Student: The target is calmodulin-B, with this sequence: MADQLTEEQIAEFKEAFSLFDKDGDGTITTKELGTVMRSLGQNPTEAELQDMINEVDADGNGTIDFPEFLTMMARKMKETDSEEEIREAFRVFDKDGNGFISAAELRHVMTNLGEKLTDEEVDEMIREADIDGDGQVNYEEFVTMMTCK

The starting minibinder is: ETVAETLEKIKEKLEKGGLTELEIMKILAKTLVLHVRYRRAMRRGPYPEGEEPITEEQYILIKEYFDMAAKQLRELQ

Predicted structure:
């Protein structure tokens, strides 16, 4: 997880962490986590913050050391990178470049890529991603489908 | 071809590197099909007659390989 970060990213994260490590003991409080992340240009929700805290603060002591912080940031950055990569992949399927994937477009692209899908299979793929029910898959729907568990 | 054999072939291609844009796009297409099949089965099960079930372990790989292929595609762009 932590091996996904560049040296420049690690240095930036350490600088931000150090500003909140007031007594120099190598830790920040869980209450400070959101503030540190926002100083790095992130905008986590309260639910995201709680999930991150639950994952690294197993002993419940209310503090986060820098290795734990790096692990949290590496995971967050990997999730963000995955979304960006999925958005790039969306362009493969949106051949017309209109911001939507229709059933006809999906069939055409998938056939050209060696996946011969029945009409029912194409409709299933659209239905799986089509949250708003308009019969097409937009950018955000595609990302949501690919990132949900 | 089984899902396991398909995933092993995809893994080998991604690890070898040097993939063309078209080869990467084919991987994206295959992993997307497998991704949708898993999600449909989780929502609606069972798998249609003749479709091999996809395990949770395989689903994790499917998502990982999709991300790896998308990353390589971005690097070519």
């Amino acid at each position: 997880m932590a091996d996904q970060l560049t040296e420049e990213q690690i240095a930036e994260f350490k600088e931000a962490f150090s500003l909140f490590d007031k007594d120099g003991d190598g830790t920040i409080t869980t209450k400070e986590l959101g503030t540190v992340m926002r100083s790095l240009g992130q905008n986590p929700t309260e639910a995201e913050l709680q999930d991150m805290i639950n994952e690294v603060d197993a002993d419940g002591n209310g503090t986060i050391d820098f290795p734990e912080f790096l692990t949290m940031m590496a995971r967050k950055m990997k999730e963000t990178d995955s979304e960006e990569e999925i958005r790039e992949a969306f362009r493969v399927f949106d051949k017309d470049g209109n911001g939507f994937i229709s059933a006809a477009e999906l069939r055409h692209v998938m056939t050209n890529l060696g996946e011969k899908l029945t009409d029912e299979e194409v409709d299933e793929m659209i239905r799986e991603a089509d949250i708003d029910g308009d019969g097409q898959v937009n950018y955000e729907e595609f990302v949501t489908m690919m990132t949900c568990k | 071809e089984t899902v396991a054999e398909t995933l092993e072939k995809i893994k080998e291609k991604l690890e070898k590197g040097g993939l063309t844009e078209l080869e990467i796009m084919k991987i994206l297409a295959k992993t997307l099909v497998l991704h949708v099949r898993y999600r449909r089965a989780m929502r609606r099960g069972p798998y249609p007659e003749g479709e091999e079930p996809i395990t949770e372990e395989q689903y994790i790989l499917i998502k990982e390989y999709f991300d790896m292929a998308a990353k390589q595609l971005r690097e070519l762009q």

Tutor: All the structures here are computed, and every effect on binding comes from a calculation, not an experiment.

Student: Binder Leu22 grazes target Leu113, and binder Arg44 sits near the like-charged target Arg127. Would ordering Leu22→Ala/Arg44→Ala give me a better binder?

Tutor: No, a predicted equivalent. Neither alanine keeps a steady contact with the target, which suggests both positions are peripheral.

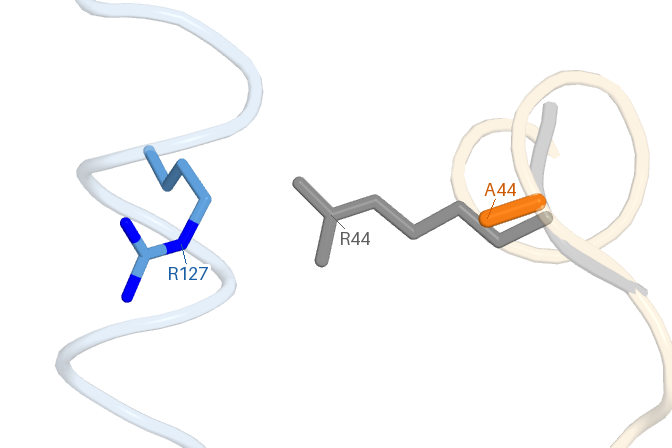
Arg44→Ala near target Arg127, with the old side chain gray, the new one orange and target residues blue. Each close-up shows one of several predicted models, with close polar atoms joined by dashes; the description keeps to bonds found in a majority of the models.

Student: Binder Lys26 lies against target Leu113. Is binding preserved, improved or reduced by Lys26→Trp?

Tutor: Greatly reduced, in the prediction. The mutant has no reliable placement on the target. Perhaps a rigid indole cannot fit where a flexible lysine does.

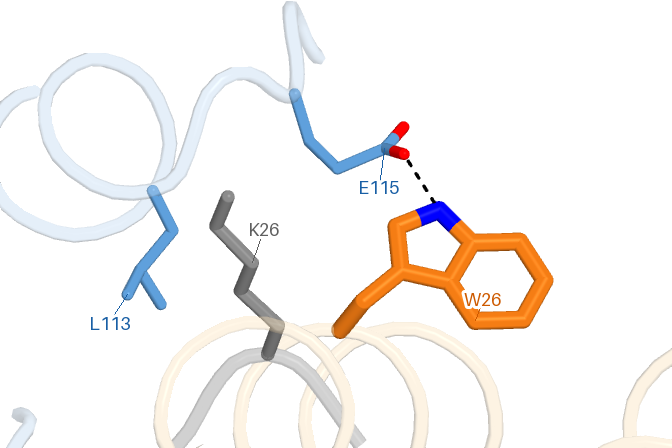
Lys26→Trp with target Leu113 and Glu115.

Student: Binder Leu32 touches target Phe93 and Met125, and binder Phe66 touches target Ala89, Phe142 and Met146. Does Leu32→Ser/Phe66→Met lose or gain affinity?

Tutor: It loses predicted affinity, and the binder shifts. Ser32 only brushes target Met125, Met145 and Met146, while Met66 meets target Met146, Thr147 and Cys148. Lost hydrophobic packing is the likely cause, though I cannot divide the blame between the swaps.

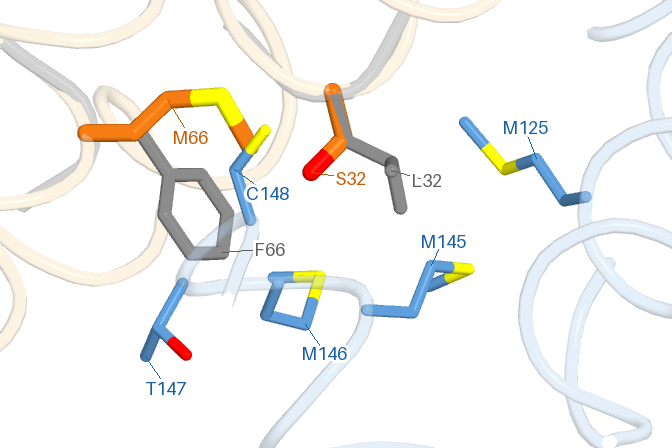
Leu32→Ser/Phe66→Met, with the old binder laid onto the new pose, beside target Met125, Met145, Met146, Thr147 and Cys148.

Student: Binder Lys71 rests on target Glu85. I claim Lys71→Arg binds better than the parent sequence. Do you agree?

Tutor: I disagree; it is predicted to be about equal. Arg71 keeps the contact and adds a salt bridge to that glutamate, to no clear benefit.

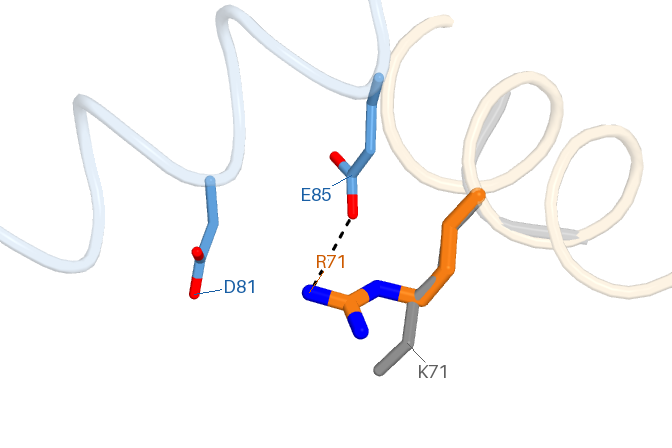
Lys71→Arg with target Asp81 and Glu85.

Student: Would Lys71→His, at that same contact with target Glu85, give me a better binder?

Tutor: No, the modelled binding is equivalent. His71 lies against the glutamate and hydrogen-bonds to it. The position seems to accept various polar side chains.

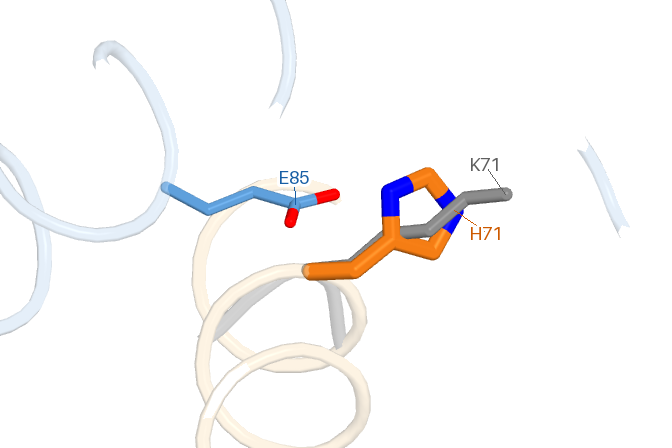
Lys71→His with target Glu85.

Student: Binder Leu22 has only that glancing contact with target Leu113. Is binding preserved, improved or reduced by Leu22→Met?

Tutor: Preserved, by the calculation. Methionine also just skims the target leucine, so this position probably lies too far out to matter much.

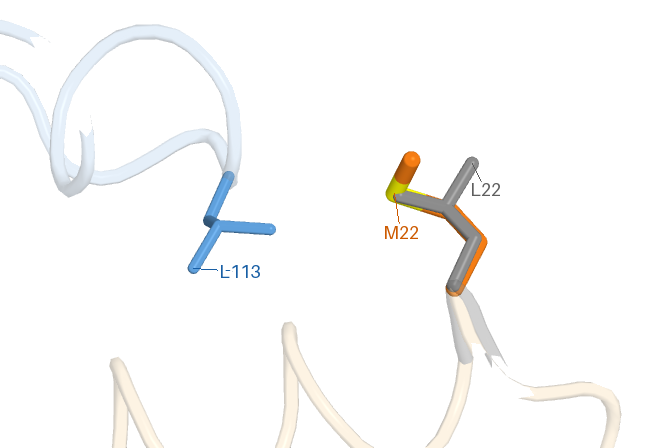
Leu22→Met with target Leu113.

Student: Binder Arg40 leans on target Glu124 and forms a salt bridge with it. Does Arg40→Lys lose or gain affinity?

Tutor: Neither is predicted. Lys40 stays against the glutamate without the bridge, so that particular pairing appears dispensable.

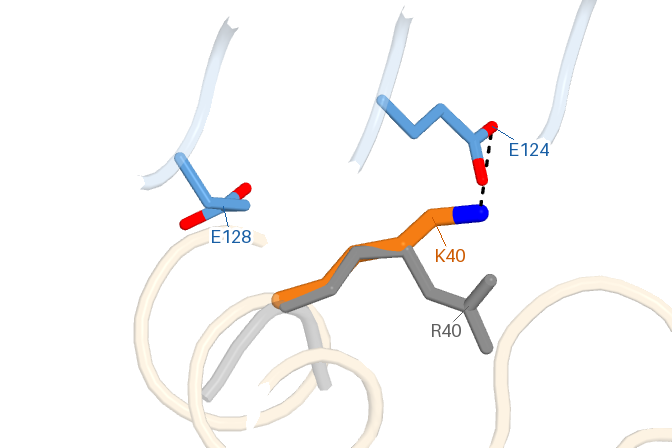
Arg40→Lys with target Glu124 and Glu128.

Student: Binder Phe66 nestles among target Ala89, Phe142 and Met146. My claim is that Phe66→Asp binds better than the parent sequence.

Tutor: I disagree; it is predicted to bind worse, and no trustworthy pose emerges. Burying a carboxylate among nonpolar groups is costly, which probably compounds the loss of the ring.

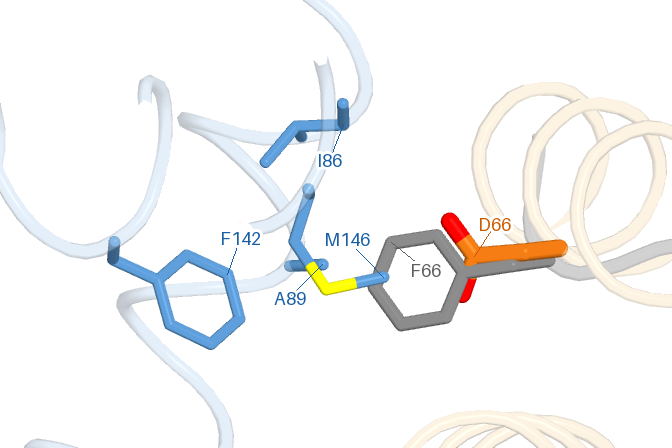
Phe66→Asp, laid onto the earlier design's pose, with target Ile86, Ala89, Phe142 and Met146.

Student: Binder Val36 contacts target Met125, Glu128 and Met145. Would ordering Val36→Ile give me a better binder?

Tutor: No, an equivalent one in the model. Ile36 touches the same residues, while binder Arg39 loses its salt bridge to target Glu128 and binder Arg40 gains contact there. Slightly more nonpolar bulk seems to add little.

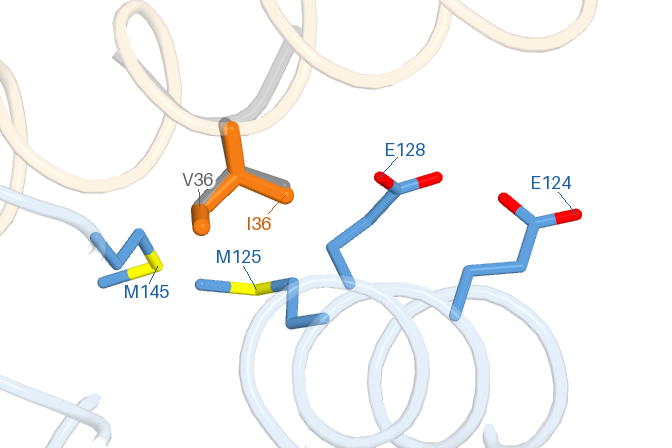
Val36→Ile with target Glu124, Met125, Glu128 and Met145.

Student: With that valine still beside target Met125, Glu128 and Met145, is binding preserved, improved or reduced by Val36→His?

Tutor: Improved, in the prediction, so this mutant becomes the parent sequence. His36 sits against target Glu124 and Met125 and hydrogen-bonds to target Glu128. Binder Arg37 gains a salt bridge to target Glu121, although binder His35 loses its hydrogen bond to the target Met145 backbone. A compact polar ring plausibly suits this border between methionine and acidic residues.

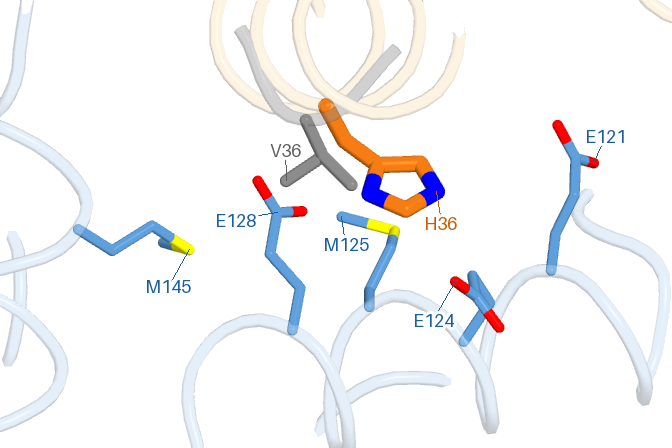
Val36→His with target Glu121, Glu124, Met125, Glu128 and Met145.

Student: Binder Met25 touches target Val92 and Leu113, and binder Phe66 touches target Ala89, Phe142 and Met146. Does Met25→Trp/Phe66→Met lose or gain affinity?

Tutor: It loses a great deal of predicted affinity. The binder moves, with Trp25 reaching target Leu113, Tyr139, Phe142 and Met146, and Met66 ending up by target Thr147 and Cys148. Binder Leu28 and Leu32 leave target Ala89 and Phe93, respectively. The tryptophan may compete for the phenylalanine's former site, but neither swap is tested alone.

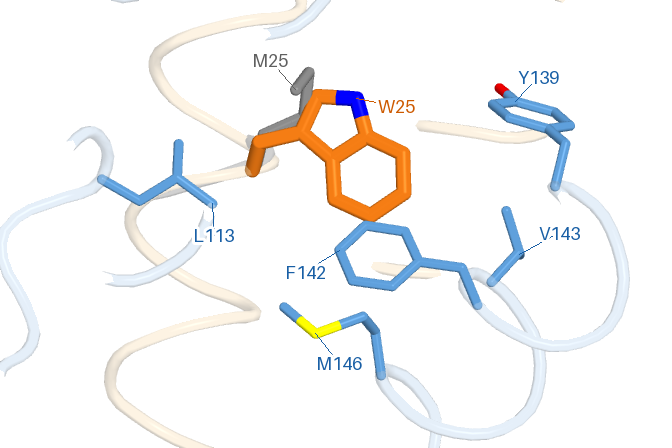
Met25→Trp, with the old binder laid onto the new pose, beside target Leu113, Tyr139, Phe142, Val143 and Met146.

Student: Binder Lys71 still rests on target Glu85. I claim Lys71→Arg binds better now that the parent sequence carries His36.

Tutor: I disagree; the prediction is again about equal. The salt bridge to the glutamate forms as before, and may be worth little because water competes for such charges.

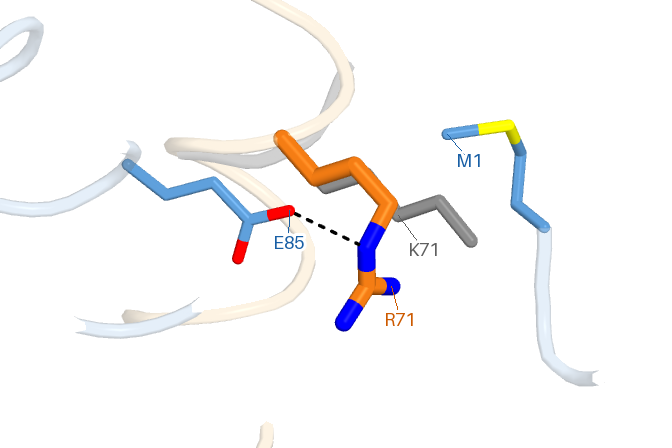
Lys71→Arg with target Met1 and Glu85.

Student: In the parent sequence, binder Asp67 only grazes target Ser82 and Glu85. Would ordering Asp67→Met give me a better binder?

Tutor: Yes, a better predicted binder, and it becomes the parent sequence. Met67 settles against target Ser82, Glu85 and Ile86. The swap likely helps both by removing a negative charge near a glutamate and by extending a nonpolar chain to the isoleucine.

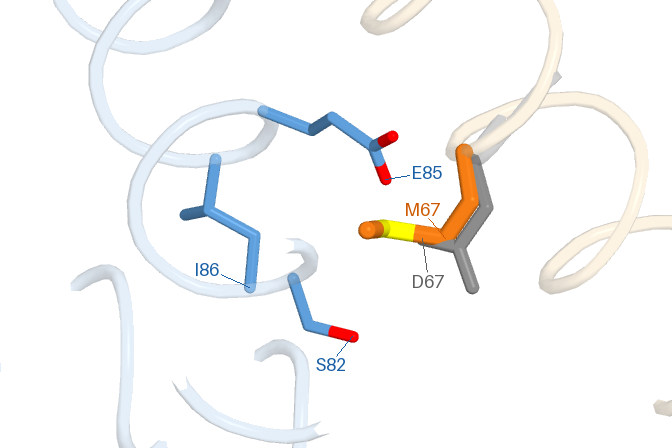
Asp67→Met with target Ser82, Glu85 and Ile86.

Student: Binder Leu28 touches target Ala89, and binder Val33 touches target Glu115 and Leu117. Is binding preserved, improved or reduced by Leu28→Ile/Val33→Leu?

Tutor: Improved, as computed, and both swaps join the parent sequence. Ile28 keeps target Ala89 and adds target Phe93, while Leu33 has the same partners as the valine. A snugger nonpolar fit is plausible, but either swap could be responsible.

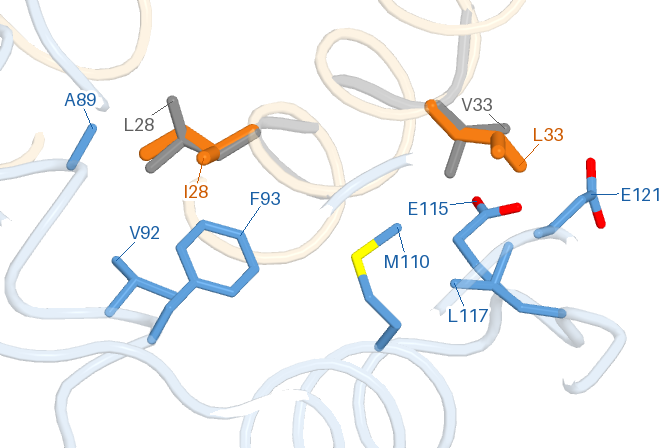
Leu28→Ile/Val33→Leu with target Ala89, Val92, Phe93, Met110, Glu115, Leu117 and Glu121.

Student: Binder Arg74 makes a salt bridge to target Asp81 and lies along target Glu84 and Glu88. Does Arg74→Lys lose or gain affinity?

Tutor: Neither, according to the model. Lys74 stays beside those glutamates and bridges to target Glu84 instead. This acidic stretch apparently offers either positive side chain a partner.

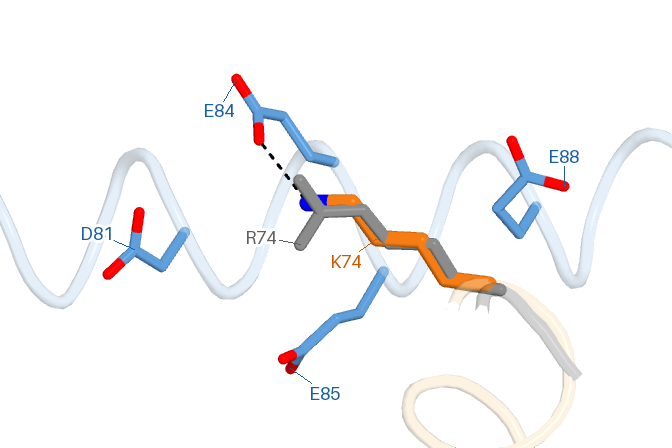
Arg74→Lys with target Asp81, Glu84, Glu85 and Glu88.

Student: Binder Phe66 remains against target Ala89, Phe142 and Met146. I claim Phe66→Pro binds better than the parent sequence.

Tutor: I disagree; it is predicted to bind far worse. Of those partners, Pro66 keeps only Met146, and binder Leu73 and Gln77 lose touch with target Glu88. Like aspartate, proline probably leaves the hydrophobic site unfilled, and it may also distort the binder's third helix.

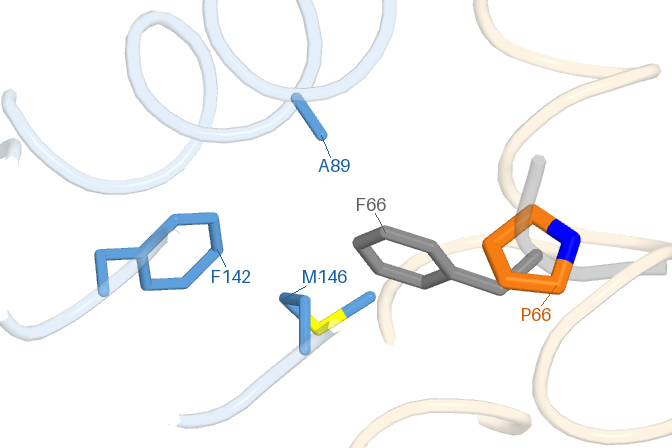
Phe66→Pro with target Ala89, Phe142 and Met146.

Student: Binder Met25 touches target Val92 and Leu113, and binder Leu32 touches target Phe93, Met125 and Phe142. Would Met25→Gln/Leu32→Phe give me a better binder?

Tutor: No, a predicted equivalent. Gln25 keeps the methionine's partners, and Phe32 keeps the leucine's while adding target Met145 and Met146. There seems to be room for a ring, though a gain from one swap could mask a loss from the other.

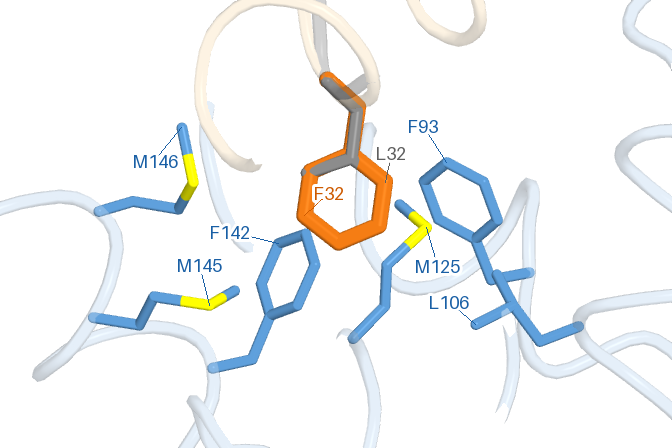
Leu32→Phe with target Phe93, Leu106, Met125, Phe142, Met145 and Met146.

Student: Binder His36 lies against target Glu124 and Met125 and hydrogen-bonds to target Glu128. Is binding preserved, improved or reduced by His36→Arg?

Tutor: Sharply reduced, in the prediction. Arg36 contacts target Met125 and Met145 and even forms a salt bridge with target Glu128. However, binder Arg37 loses its bridge to target Glu121, and binder His35 leaves target Met145. The contacts don't fully explain so large a drop. Since valine, isoleucine and histidine are all tolerated, a long, charged chain may fit poorly here.

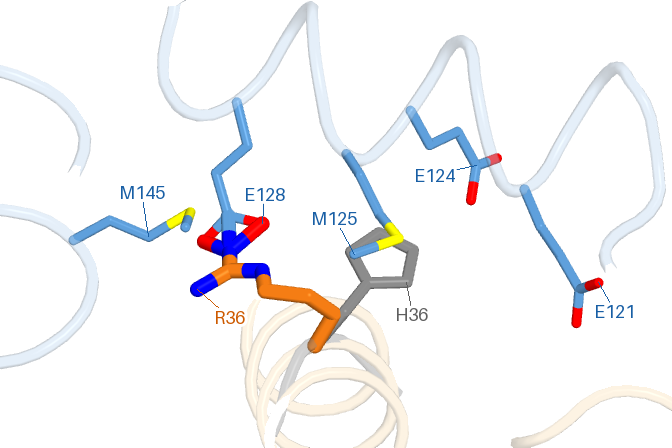
His36→Arg with target Glu121, Glu124, Met125, Glu128 and Met145.

Student: Binder Ala29 sits against target Met110 and Leu113. Does Ala29→Met lose or gain affinity?

Tutor: It loses heavily in predicted affinity, and the model finds no convincing way to seat it. The binder's second helix probably approaches the target too closely here for such a long side chain.

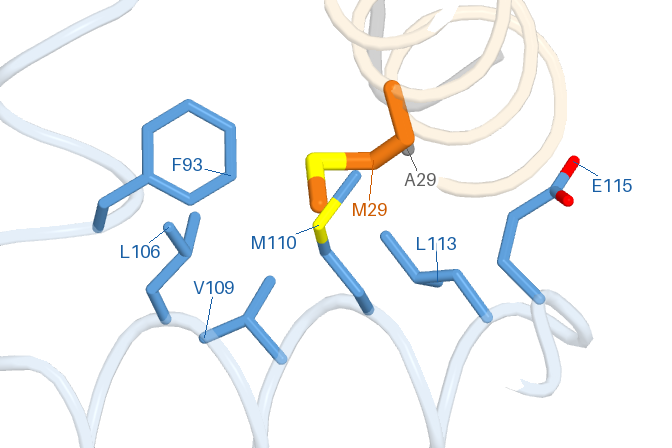
Ala29→Met with target Phe93, Leu106, Val109, Met110, Leu113 and Glu115.

Student: Which design comes out best overall?

Tutor: The one carrying Leu28→Ile/Val33→Leu/Val36→His/Asp67→Met. It is predicted to bind far better than the starting design, with a confidently modelled interface. Its sequence is: ETVAETLEKIKEKLEKGGLTELEIMKIIAKTLLLHHRYRRAMRRGPYPEGEEPITEEQYILIKEYFMMAAKQLRELQ

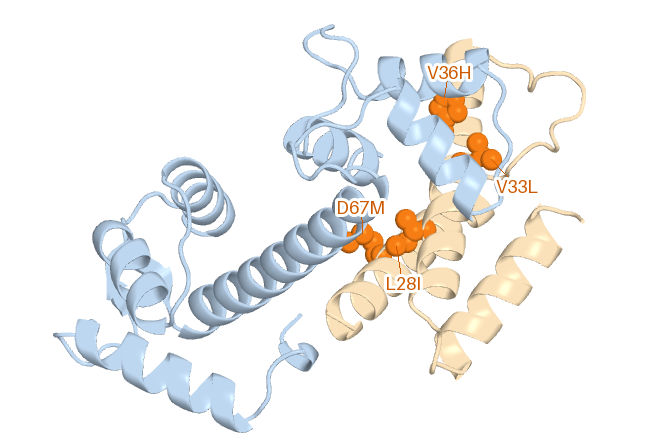
The final complex, with the target pale blue, the binder pale orange and side chains that differ from the start as orange spheres.

Student: What does this target want from a binder?

Tutor: The predictions favor a close nonpolar fit from the binder's second and third helices. Binder Phe66 belongs against target Ala89, Phe142 and Met146, and binder position 32 appears to need a sizeable hydrophobe, leucine or perhaps phenylalanine, by target Phe93 and Met125. Binder Ile28 and Leu33 are favored as a pair, while position 29 should stay small against target Met110 and Leu113.

Where that surface meets acidic residues, the model prefers histidine at binder position 36, hydrogen-bonding to target Glu128, and methionine at 67, reaching target Ile86. Binder positions 40, 71 and 74 face glutamates and tolerate the basic or polar alternatives tried, while 22 and 44 seem to contribute little.

The predictions argue against tryptophan at binder position 26, methionine at 29, arginine at 36, and aspartate or proline at 66. Methionine at 66 also fares poorly when paired with Ser32 or Trp25. Acidic as this target is, an added salt bridge alone is no reason to expect tighter binding.